The target is an AlpA family phage regulatory protein from Halieaceae.

Target sequence: MKNIQNSHASPGKSSELPAFISIKQLQAMLGGKSRSTINRWRNDGHLPPPIQIGANTVVWPLEEILQWRDSLIHGGA

Starting nanobody, numbered sequentially along its chain: EVQLVESGGGLVQAGESLRLSCAASGSTLRITAMGWYRQPPGKQREGVAAITSYSGTVYAESVKGRFAISKANAKNTVYLQMNSLRPEDTAVYYCKVWWGLSSYWGQGTQVTVSS

Predicted starting complex, target first:
């Protein structure tokens, strides 16, 4: 079994924001919203569904989160 | 609603390549991402790769450098190019589309890699 030691990714990709974000990055984007708030939004169907990668890692498309945030400004229509 | 048509699976030898396709039809303007999952025999389904409408990609570590996801926006079609296939890549491969706040799954296509 291998530890995750990806704090420094391969050259060429490590200095760019990923197209997909973790829950920690999502929390930061939303001004530090709690995991419970994010989980409630997932359960209510108000947050775009996450993408599972590998067996146990979930991420969200950055562009989807930005579009979802914009829709909240416009009343979710 | 969205209909998904998967193709490209089959039986191949280790080291060979396959290309999977998944075409979406119906109310496709709300598709925001497309991707592939797989379920190996006797194991849980796992995410393999995904691509956004803005062409951002993500891959499972086990397939990086061997698999490439791409899309044809005009056809609402996602492709998975699978190179240097190994017996552990044997699985049913499922297309998934993210559609608004929902998602849809394909019916799956079998990929079998023999040694």
């Amino acid at each position: 079994m291998k530890n995750i030691q990806n704090s420094h990714a391969s050259p060429g990709k490590s200095s760019e924001l990923p197209a997909f974000i973790s829950i920690k990055q999502l929390q930061a984007m939303l001004g530090g919203k709690s995991r419970s708030t994010i989980n409630r939004w997932r359960n209510d169907g108000h947050l775009p569904p996450p993408i599972q990668i590998g067996a146990n890692t979930v991420v969200w498309p950055l562009e989807e989160i930005l579009q979802w945030r914009d829709s909240l400004i416009h009343g979710g229509a | 609603e969205v209909q998904l048509v998967e193709s490209g699976g089959g039986l191949v030898q280790a080291g060979e390549s396959l290309r999977l396709s998944c075409a979406a039809s119906g109310s496709t303007l709300r598709i925001t991402a497309m991707g592939w999952y797989r379920q190996p025999p006797g194991k849980q389904r796992e995410g393999v790769a995904a691509i956004t409408s803005y062409s951002g990609t993500v891959y499972a570590e086990s397939v990086k450098g061997r698999f490439a996801i791409s899309k044809a926006n005009a056809k609402n079609t996602v492709y998975l190019q699978m190179n240097s296939l190994r017996p552990e890549d044997t699985a049913v491969y499922y297309c998934k589309v993210w559609w608004g706040l929902s998602s849809y799954w394909g019916q799956g296509t079998q990929v079998t890699v023999s040694s």

Every structure and every verdict on binding below was inferred from computer prediction; nothing was measured.

### Design 1: S103T

Computed S103T against the starting design, the first incumbent: positive for binding, by a plain margin. Position 103 lies in CDR3 of the binder. With Ser103, the prediction had not settled on a reliable placement of the nanobody, so there were no old contacts to compare. With Thr103, a placement emerged in which the threonine rested against the target's Pro49. Threonine's extra methyl group probably suited this nonpolar neighbor. S103T was carried forward.

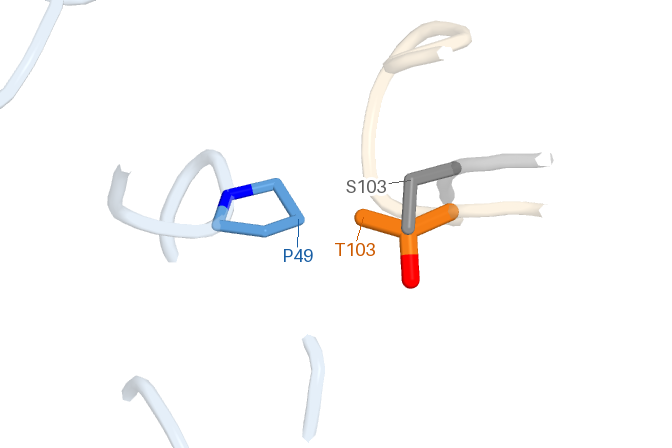
This close-up shows S103T, with the old side chain in gray, the new one in orange and the target's Pro49 in blue. Only one of the repeated predictions is pictured each time, with dashes for its possible hydrogen bonds; the discussion ignores those that don't recur across predictions.

### Design 2: S53R + V58I

The predicted affinity of the S53R + V58I variant, set against the incumbent, came out plainly ahead. Both positions are in CDR2. Ser53 had only grazed the target's Glu64, whereas Arg53 formed a salt bridge with Glu64 and a hydrogen bond to Gln67. Val58 had already sat against the target's Phe20 and Ile53, and Ile58 kept both contacts and added Val59. Opposite charges probably favored the arginine, but the two mutations arrived together, so the gain could not be divided between them. Both were carried forward.

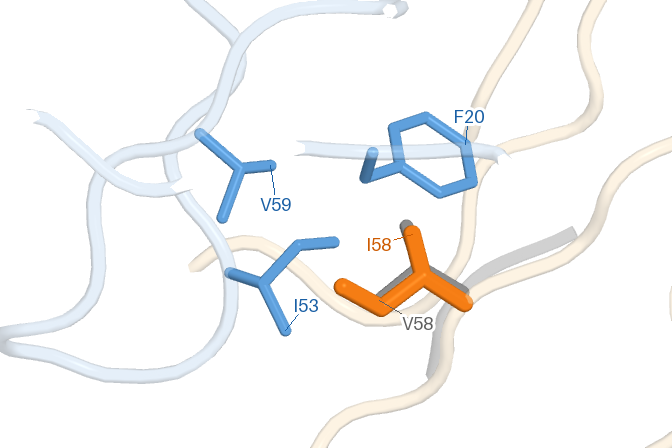
This close-up shows V58I beside the target's Phe20, Ile53 and Val59.

### Design 3: R53S + T103S

The predicted effect of R53S + T103S on binding was strongly negative. The pair put serine back at position 53 in CDR2 and position 103 in CDR3, while Ile58 stayed. In the incumbent, Arg53 paired with the target's Glu64 and Gln67, and Thr103 touched Pro49. In the variant, the binder's placement became unreliable, and neither serine had a contact that could be trusted. Losing a charged partner for Glu64 may have contributed, but this design could not say which reversal mattered more. The incumbent kept Arg53 and Thr103.

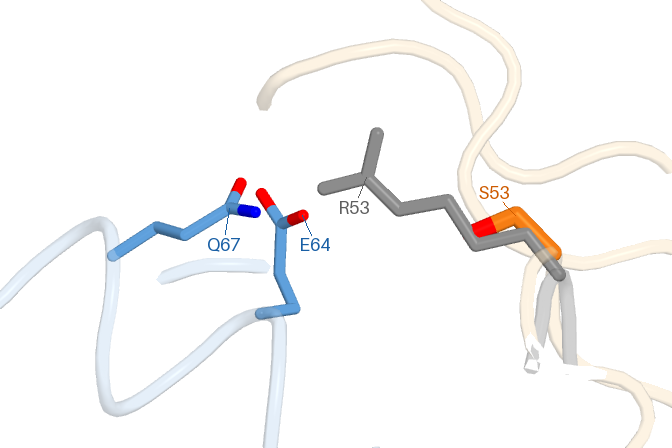
This close-up shows R53S beside the target's Glu64 and Gln67.

### Design 4: G56N

Computed G56N against the incumbent: positive for binding, again by a plain margin. Position 56 is in CDR2, facing a loop of the target. Gly56 had made only slight contact with the target's Ala19 and Phe20; Asn56 lay firmly against both. Glycine has no side chain beyond a hydrogen, so the likeliest reason is simply that asparagine supplied atoms to fill the space. G56N joined the incumbent.

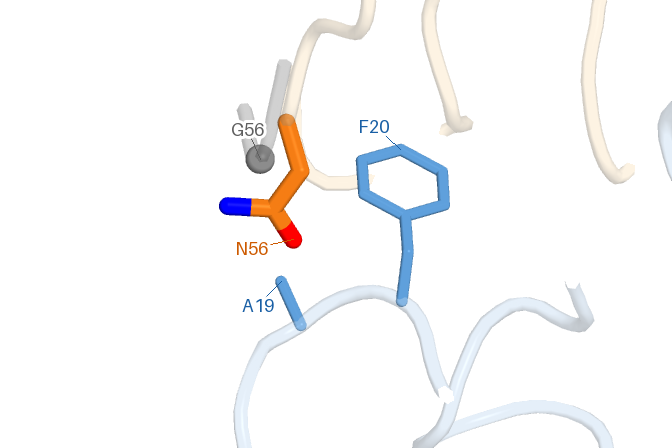
This close-up shows G56N beside the target's Ala19 and Phe20.

### Design 5: S55G

The predicted affinity of the S55G variant, set against the incumbent, came out even. Position 55 is in CDR2, between two residues that do touch the target, yet Ser55 itself had no lasting contact with it. Gly55 had none either. Removing a small side chain that was not engaged would be expected to cost little, which fits the result. The incumbent kept Ser55.

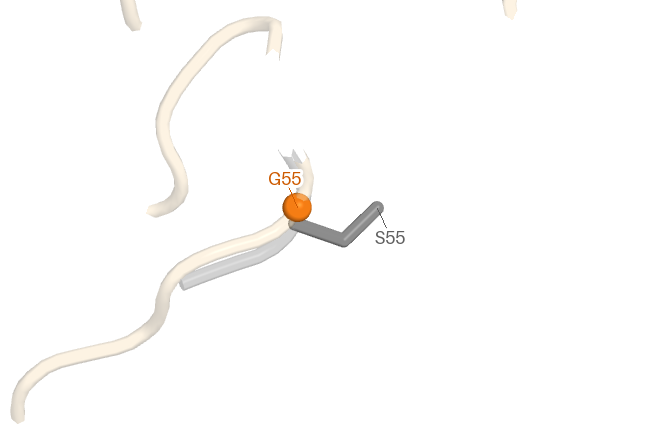
This close-up shows S55G, where no target residue is close enough to be drawn.

### Design 6: I58F

The predicted effect of I58F on binding was strongly negative. In the incumbent, Ile58 of CDR2 sat among the target's Phe20, Ile53 and Val59, a nonpolar group. Phenylalanine is nonpolar too, but with it the model lost any dependable placement of the binder, so no contacts could be assigned to Phe58. Its larger, flat ring may have been too bulky for the space that isoleucine filled. The incumbent kept Ile58.

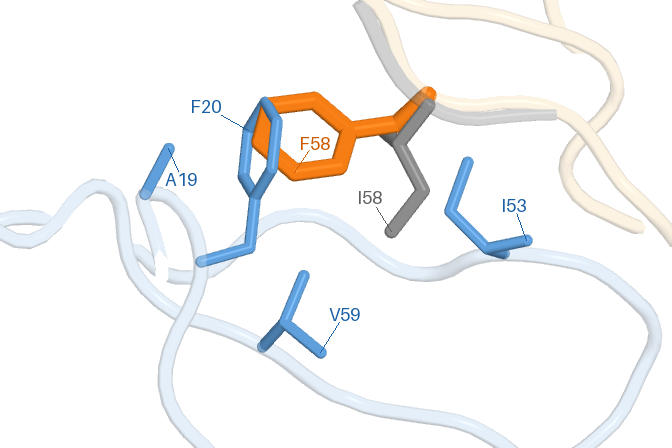
This close-up shows I58F laid onto the earlier design's pose, with the target's Ala19, Phe20, Ile53 and Val59.

### Design 7: R53Y

Computed R53Y against the incumbent: negative for binding, by a plain margin. At position 53 in CDR2, Arg53 had held the target's Glu64 through a salt bridge and Gln67 through a hydrogen bond. Tyr53 only brushed Glu64. The binder's Arg30, in CDR1, took over both interactions, while Ile58 lost its contact with Val59. Tyrosine carries no positive charge to offer Glu64, and the substitute from Arg30 apparently did not make up the whole difference. The incumbent kept Arg53.

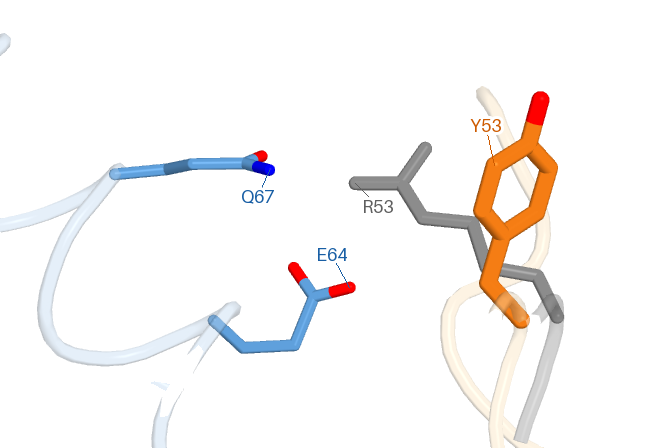
This close-up shows R53Y beside the target's Glu64 and Gln67.

### Design 8: T28N + Y54S

The predicted affinity of the T28N + Y54S variant, set against the incumbent, came out even. Position 28, in CDR1, had no lasting contact with the target as threonine or as asparagine. In CDR2, Tyr54 had lain against the target's Glu63 and hydrogen-bonded to Gln67. Ser54 instead bonded to Glu63 through both its backbone and its side chain. Elsewhere, Arg30 gained a salt bridge with Glu64 and a hydrogen bond to Gln67, and Thr52 gained a hydrogen bond to Glu63. These new polar contacts may have offset the loss of the tyrosine. The incumbent was unchanged.

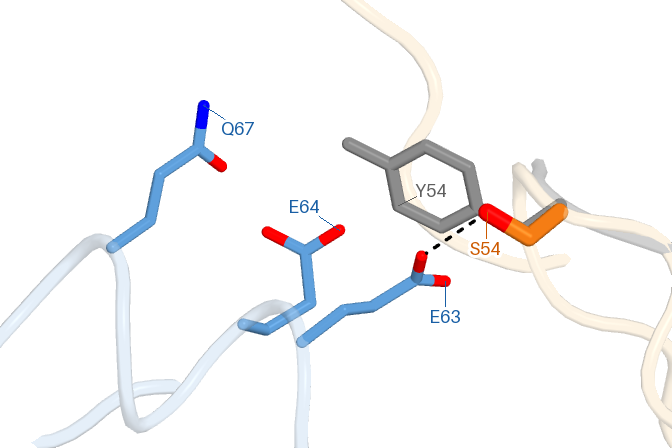
This close-up shows Y54S beside the target's Glu63, Glu64 and Gln67.

### Design 9: I58V

The predicted effect of I58V on binding was neutral. This put valine back at position 58 of CDR2, now alongside Arg53 and Asn56. Ile58 had touched the target's Phe20, Ile53 and Val59; Val58 kept the first two and exchanged Val59 for Ile4. Valine is slightly smaller but equally nonpolar, which probably explains why so little changed. The result also hints that V58I was not the main source of the gain in Design 2. The incumbent kept Ile58.

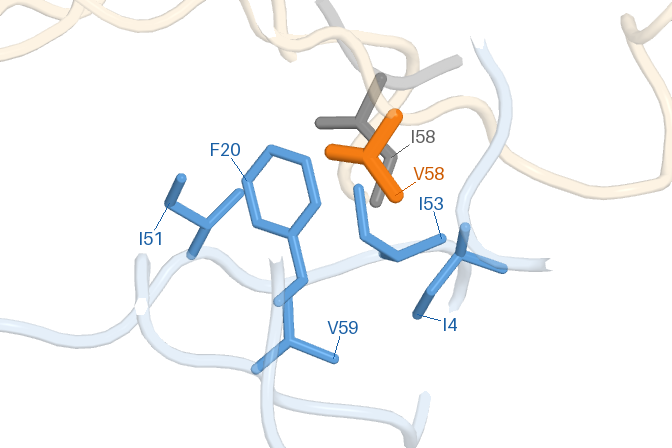
This close-up shows I58V with the target's Ile4, Phe20, Ile51, Ile53 and Val59.

### Design 10: W98Y

Computed W98Y against the incumbent: flat for binding. Trp98, in CDR3, had rested on the target's Pro49 and Ile51, and its side chain had hydrogen-bonded to the backbone of Pro50. Tyr98 kept the first two contacts but lost that hydrogen bond. Meanwhile, the backbone of the binder's Arg45, in the framework, gained a hydrogen bond to the target's Gln52. Both side chains are large and aromatic, which may be what this spot chiefly needs. The incumbent kept Trp98.

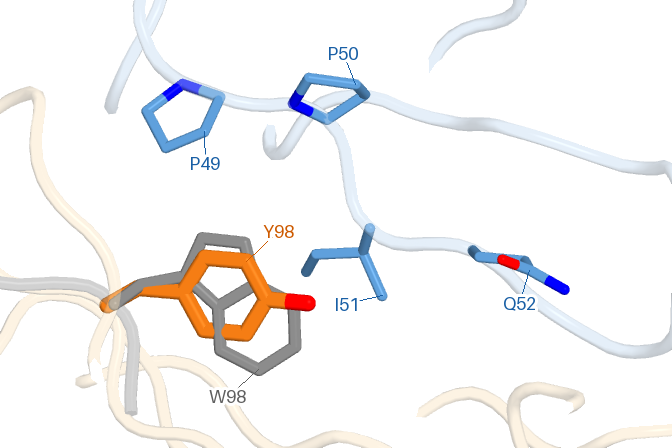
This close-up shows W98Y with the target's Pro49, Pro50, Ile51 and Gln52.

### Design 11: Y54S + S55G

The predicted affinity of the Y54S + S55G variant, set against the incumbent, came out even. Both positions are in CDR2. Tyr54 gave up its contact with the target's Glu63 and its hydrogen bond to Gln67; Ser54 bonded to Glu63 through backbone and side chain, as in Design 8. Position 55 stayed out of lasting contact, as in Design 5. A small polar residue at 54 seems able to replace the tyrosine by engaging Glu63 differently. The incumbent kept Tyr54 and Ser55.

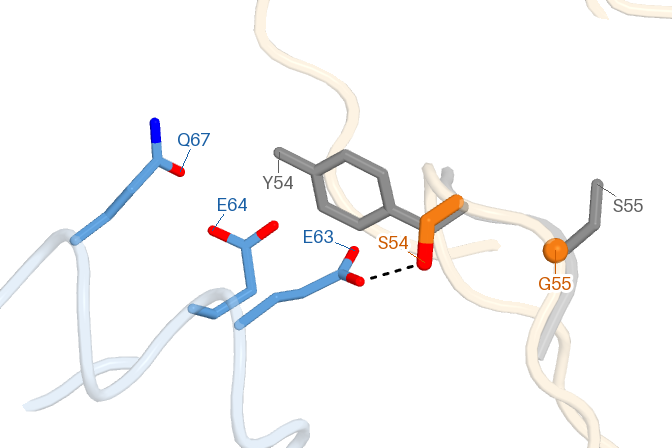
This close-up shows Y54S + S55G with the target's Glu63, Glu64 and Gln67.

### Design 12: I58L

The predicted effect of I58L on binding was neutral. At position 58 in CDR2, Leu58 kept the contacts that Ile58 had made with the target's Phe20 and Ile53, but touched Ile51 rather than Val59. Leucine and isoleucine are the same size and equally nonpolar, so the patch probably accepted either shape. The incumbent kept Ile58.

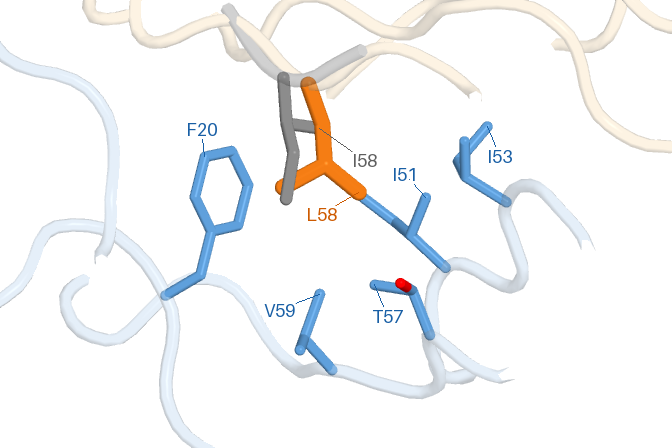
This close-up shows I58L with the target's Phe20, Ile51, Ile53, Thr57 and Val59.

### Design 13: A50K + L101V

Computed A50K + L101V against the incumbent: strongly negative for binding. Ala50, in CDR2, had sat against the target's Ile51, and Leu101, in CDR3, against Pro48. With both changed, the binder no longer had a trustworthy placement, and neither new residue could be given a contact. A long, charged lysine seems a poor replacement for a small alanine facing isoleucine, but the two mutations were not separated, so the blame remained open. The incumbent kept Ala50 and Leu101.

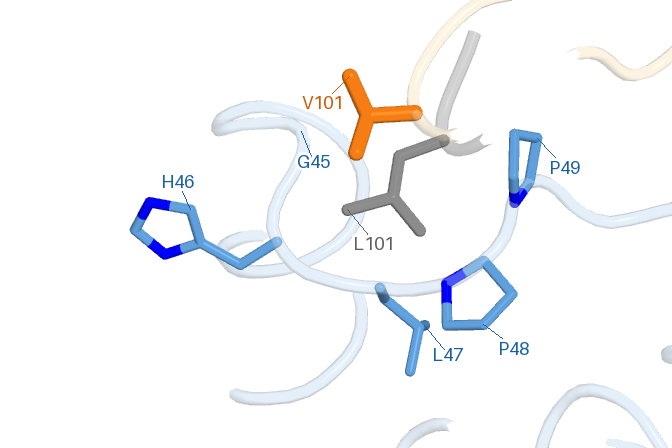
This close-up shows L101V laid onto the earlier design's pose, with the target's Gly45, His46, Leu47, Pro48 and Pro49.

### Design 14: L101E

The predicted affinity of the L101E variant, set against the incumbent, came out plainly behind. In CDR3, Leu101 had sat against the target's Pro48. Glu101 lost that contact and only skimmed Gly45, His46 and Pro49. A negatively charged side chain probably gained little beside a proline-rich loop where a nonpolar one had fitted. The incumbent kept Leu101.

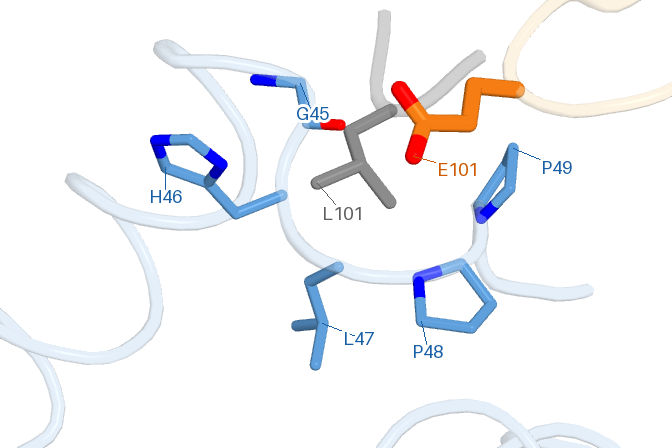
This close-up shows L101E with the target's Gly45, His46, Leu47, Pro48 and Pro49.

### Design 15: T32S + Y54S

The predicted effect of T32S + Y54S on binding was neutral. Thr32, in CDR1, had rested against the target's Glu64; Ser32 did the same and added a hydrogen bond to it. In CDR2, Ser54 again replaced Tyr54's contacts with Glu63 and Gln67 by backbone and side-chain hydrogen bonds to Glu63. Thr52 gained a hydrogen bond to Glu63 as well. Small hydroxyl-bearing residues suit an acidic surface, which may be why the exchange balanced out. The incumbent was unchanged.

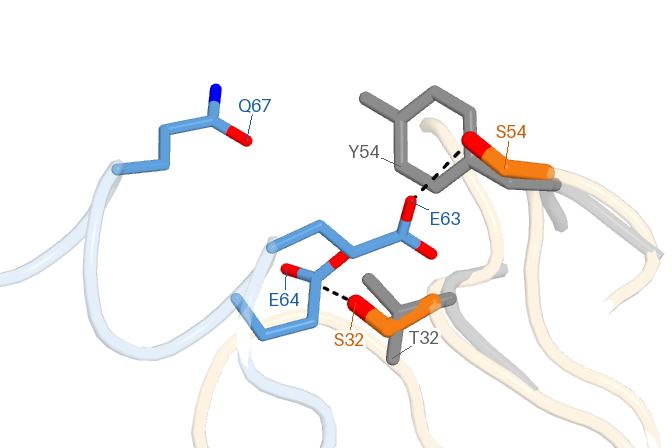
This close-up shows Y54S + T32S with the target's Glu63, Glu64 and Gln67.

### Design 16: N56D

Computed N56D against the incumbent: flat for binding. At position 56 in CDR2, Asp56 touched the same two target residues as Asn56, Ala19 and Phe20. The two side chains are nearly the same size, so filling the space probably mattered more here than the added negative charge. The incumbent kept Asn56.

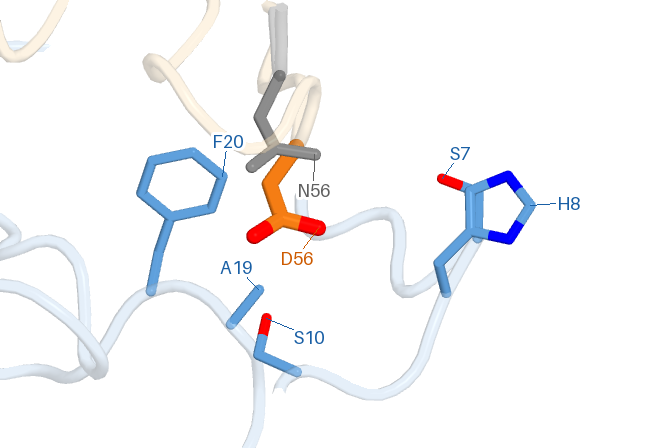
This close-up shows N56D with the target's Ser7, His8, Ser10, Ala19 and Phe20.

### Design 17: L101F

The predicted affinity of the L101F variant, set against the incumbent, came out even. In CDR3, Leu101 had touched only the target's Pro48. Phe101 reached further, against His46, Leu47, Pro48, Pro49 and Trp68. A large aromatic ring evidently could be accommodated in the model, but the contacts do not explain why the wider reach brought no predicted gain. The incumbent kept Leu101.

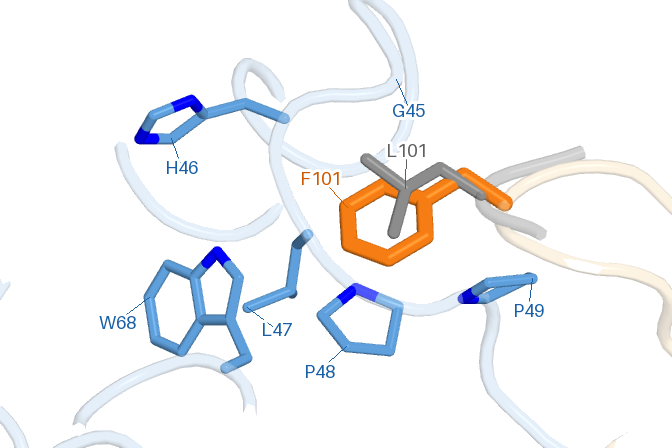
This close-up shows L101F with the target's Gly45, His46, Leu47, Pro48, Pro49 and Trp68.

### Design 18: A50T + N56V

The predicted effect of A50T + N56V on binding was strongly negative. Both positions are in CDR2. Ala50 had sat against the target's Ile51, and Asn56 against Ala19 and Phe20. In the variant, the binder's placement was no longer dependable, and both sets of contacts went with it. Threonine's extra bulk at position 50 may have been unwelcome, but the pair was never split, so N56V could equally have been responsible. The incumbent kept Ala50 and Asn56.

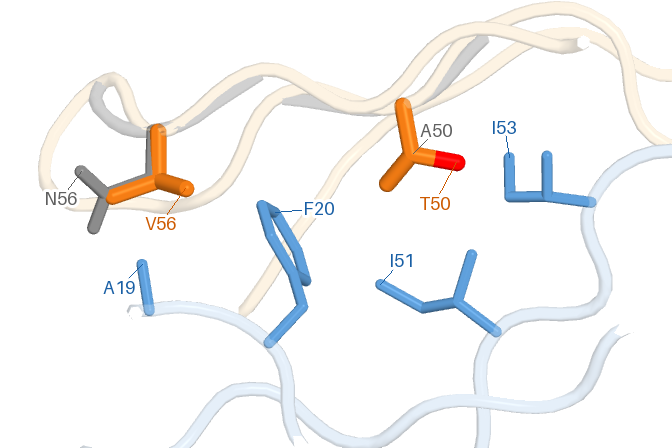
This close-up shows N56V + A50T laid onto the earlier design's pose, with the target's Ala19, Phe20, Ile51 and Ile53.

### The overall best

The best design was the incumbent left standing since Design 4: the starting nanobody with S103T, S53R, V58I and G56N. It was predicted to bind far better than the start, with moderate confidence in its interface.

Final sequence: EVQLVESGGGLVQAGESLRLSCAASGSTLRITAMGWYRQPPGKQREGVAAITRYSNTIYAESVKGRFAISKANAKNTVYLQMNSLRPEDTAVYYCKVWWGLSTYWGQGTQVTVSS

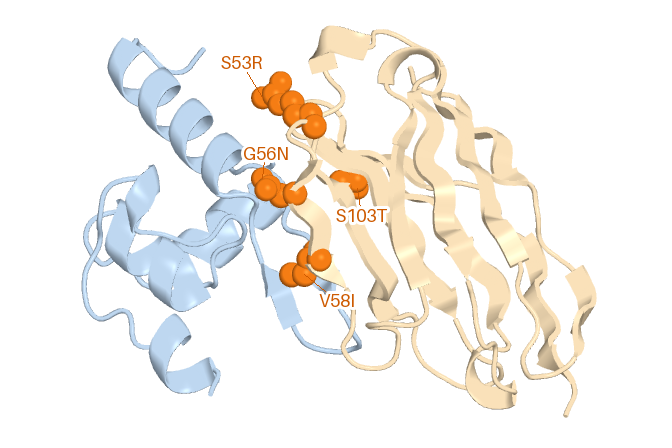
The whole final complex is shown with the target in pale blue, the binder in pale orange and the side chains that differ from the start as orange spheres.

### What this target wants from a binder

The predictions favor a CDR2 that meets two kinds of surface. Toward the target's Glu64 and Gln67, position 53 wants arginine: tyrosine was worse, and serine was far worse when Thr103 was lost too. Toward Phe20 and Ile53, position 58 wants a nonpolar, non-aromatic side chain; isoleucine, valine and leucine came out alike, and phenylalanine should be avoided.

Position 56 wants a side chain of modest size against Ala19 and Phe20, either asparagine or aspartate, rather than glycine. Position 50 is best left as alanine against Ile51, although both replacements were tried only alongside other mutations. Position 54 accepted tyrosine or serine, with the serine always tested in company, and position 55 seems to matter little.

In CDR3, the target's proline-rich loop favors nonpolar contact. Position 98 accepted tryptophan or tyrosine. Position 101 accepted leucine or phenylalanine but not glutamate, and valine there remains unresolved. Threonine at 103 was better than serine in the starting design.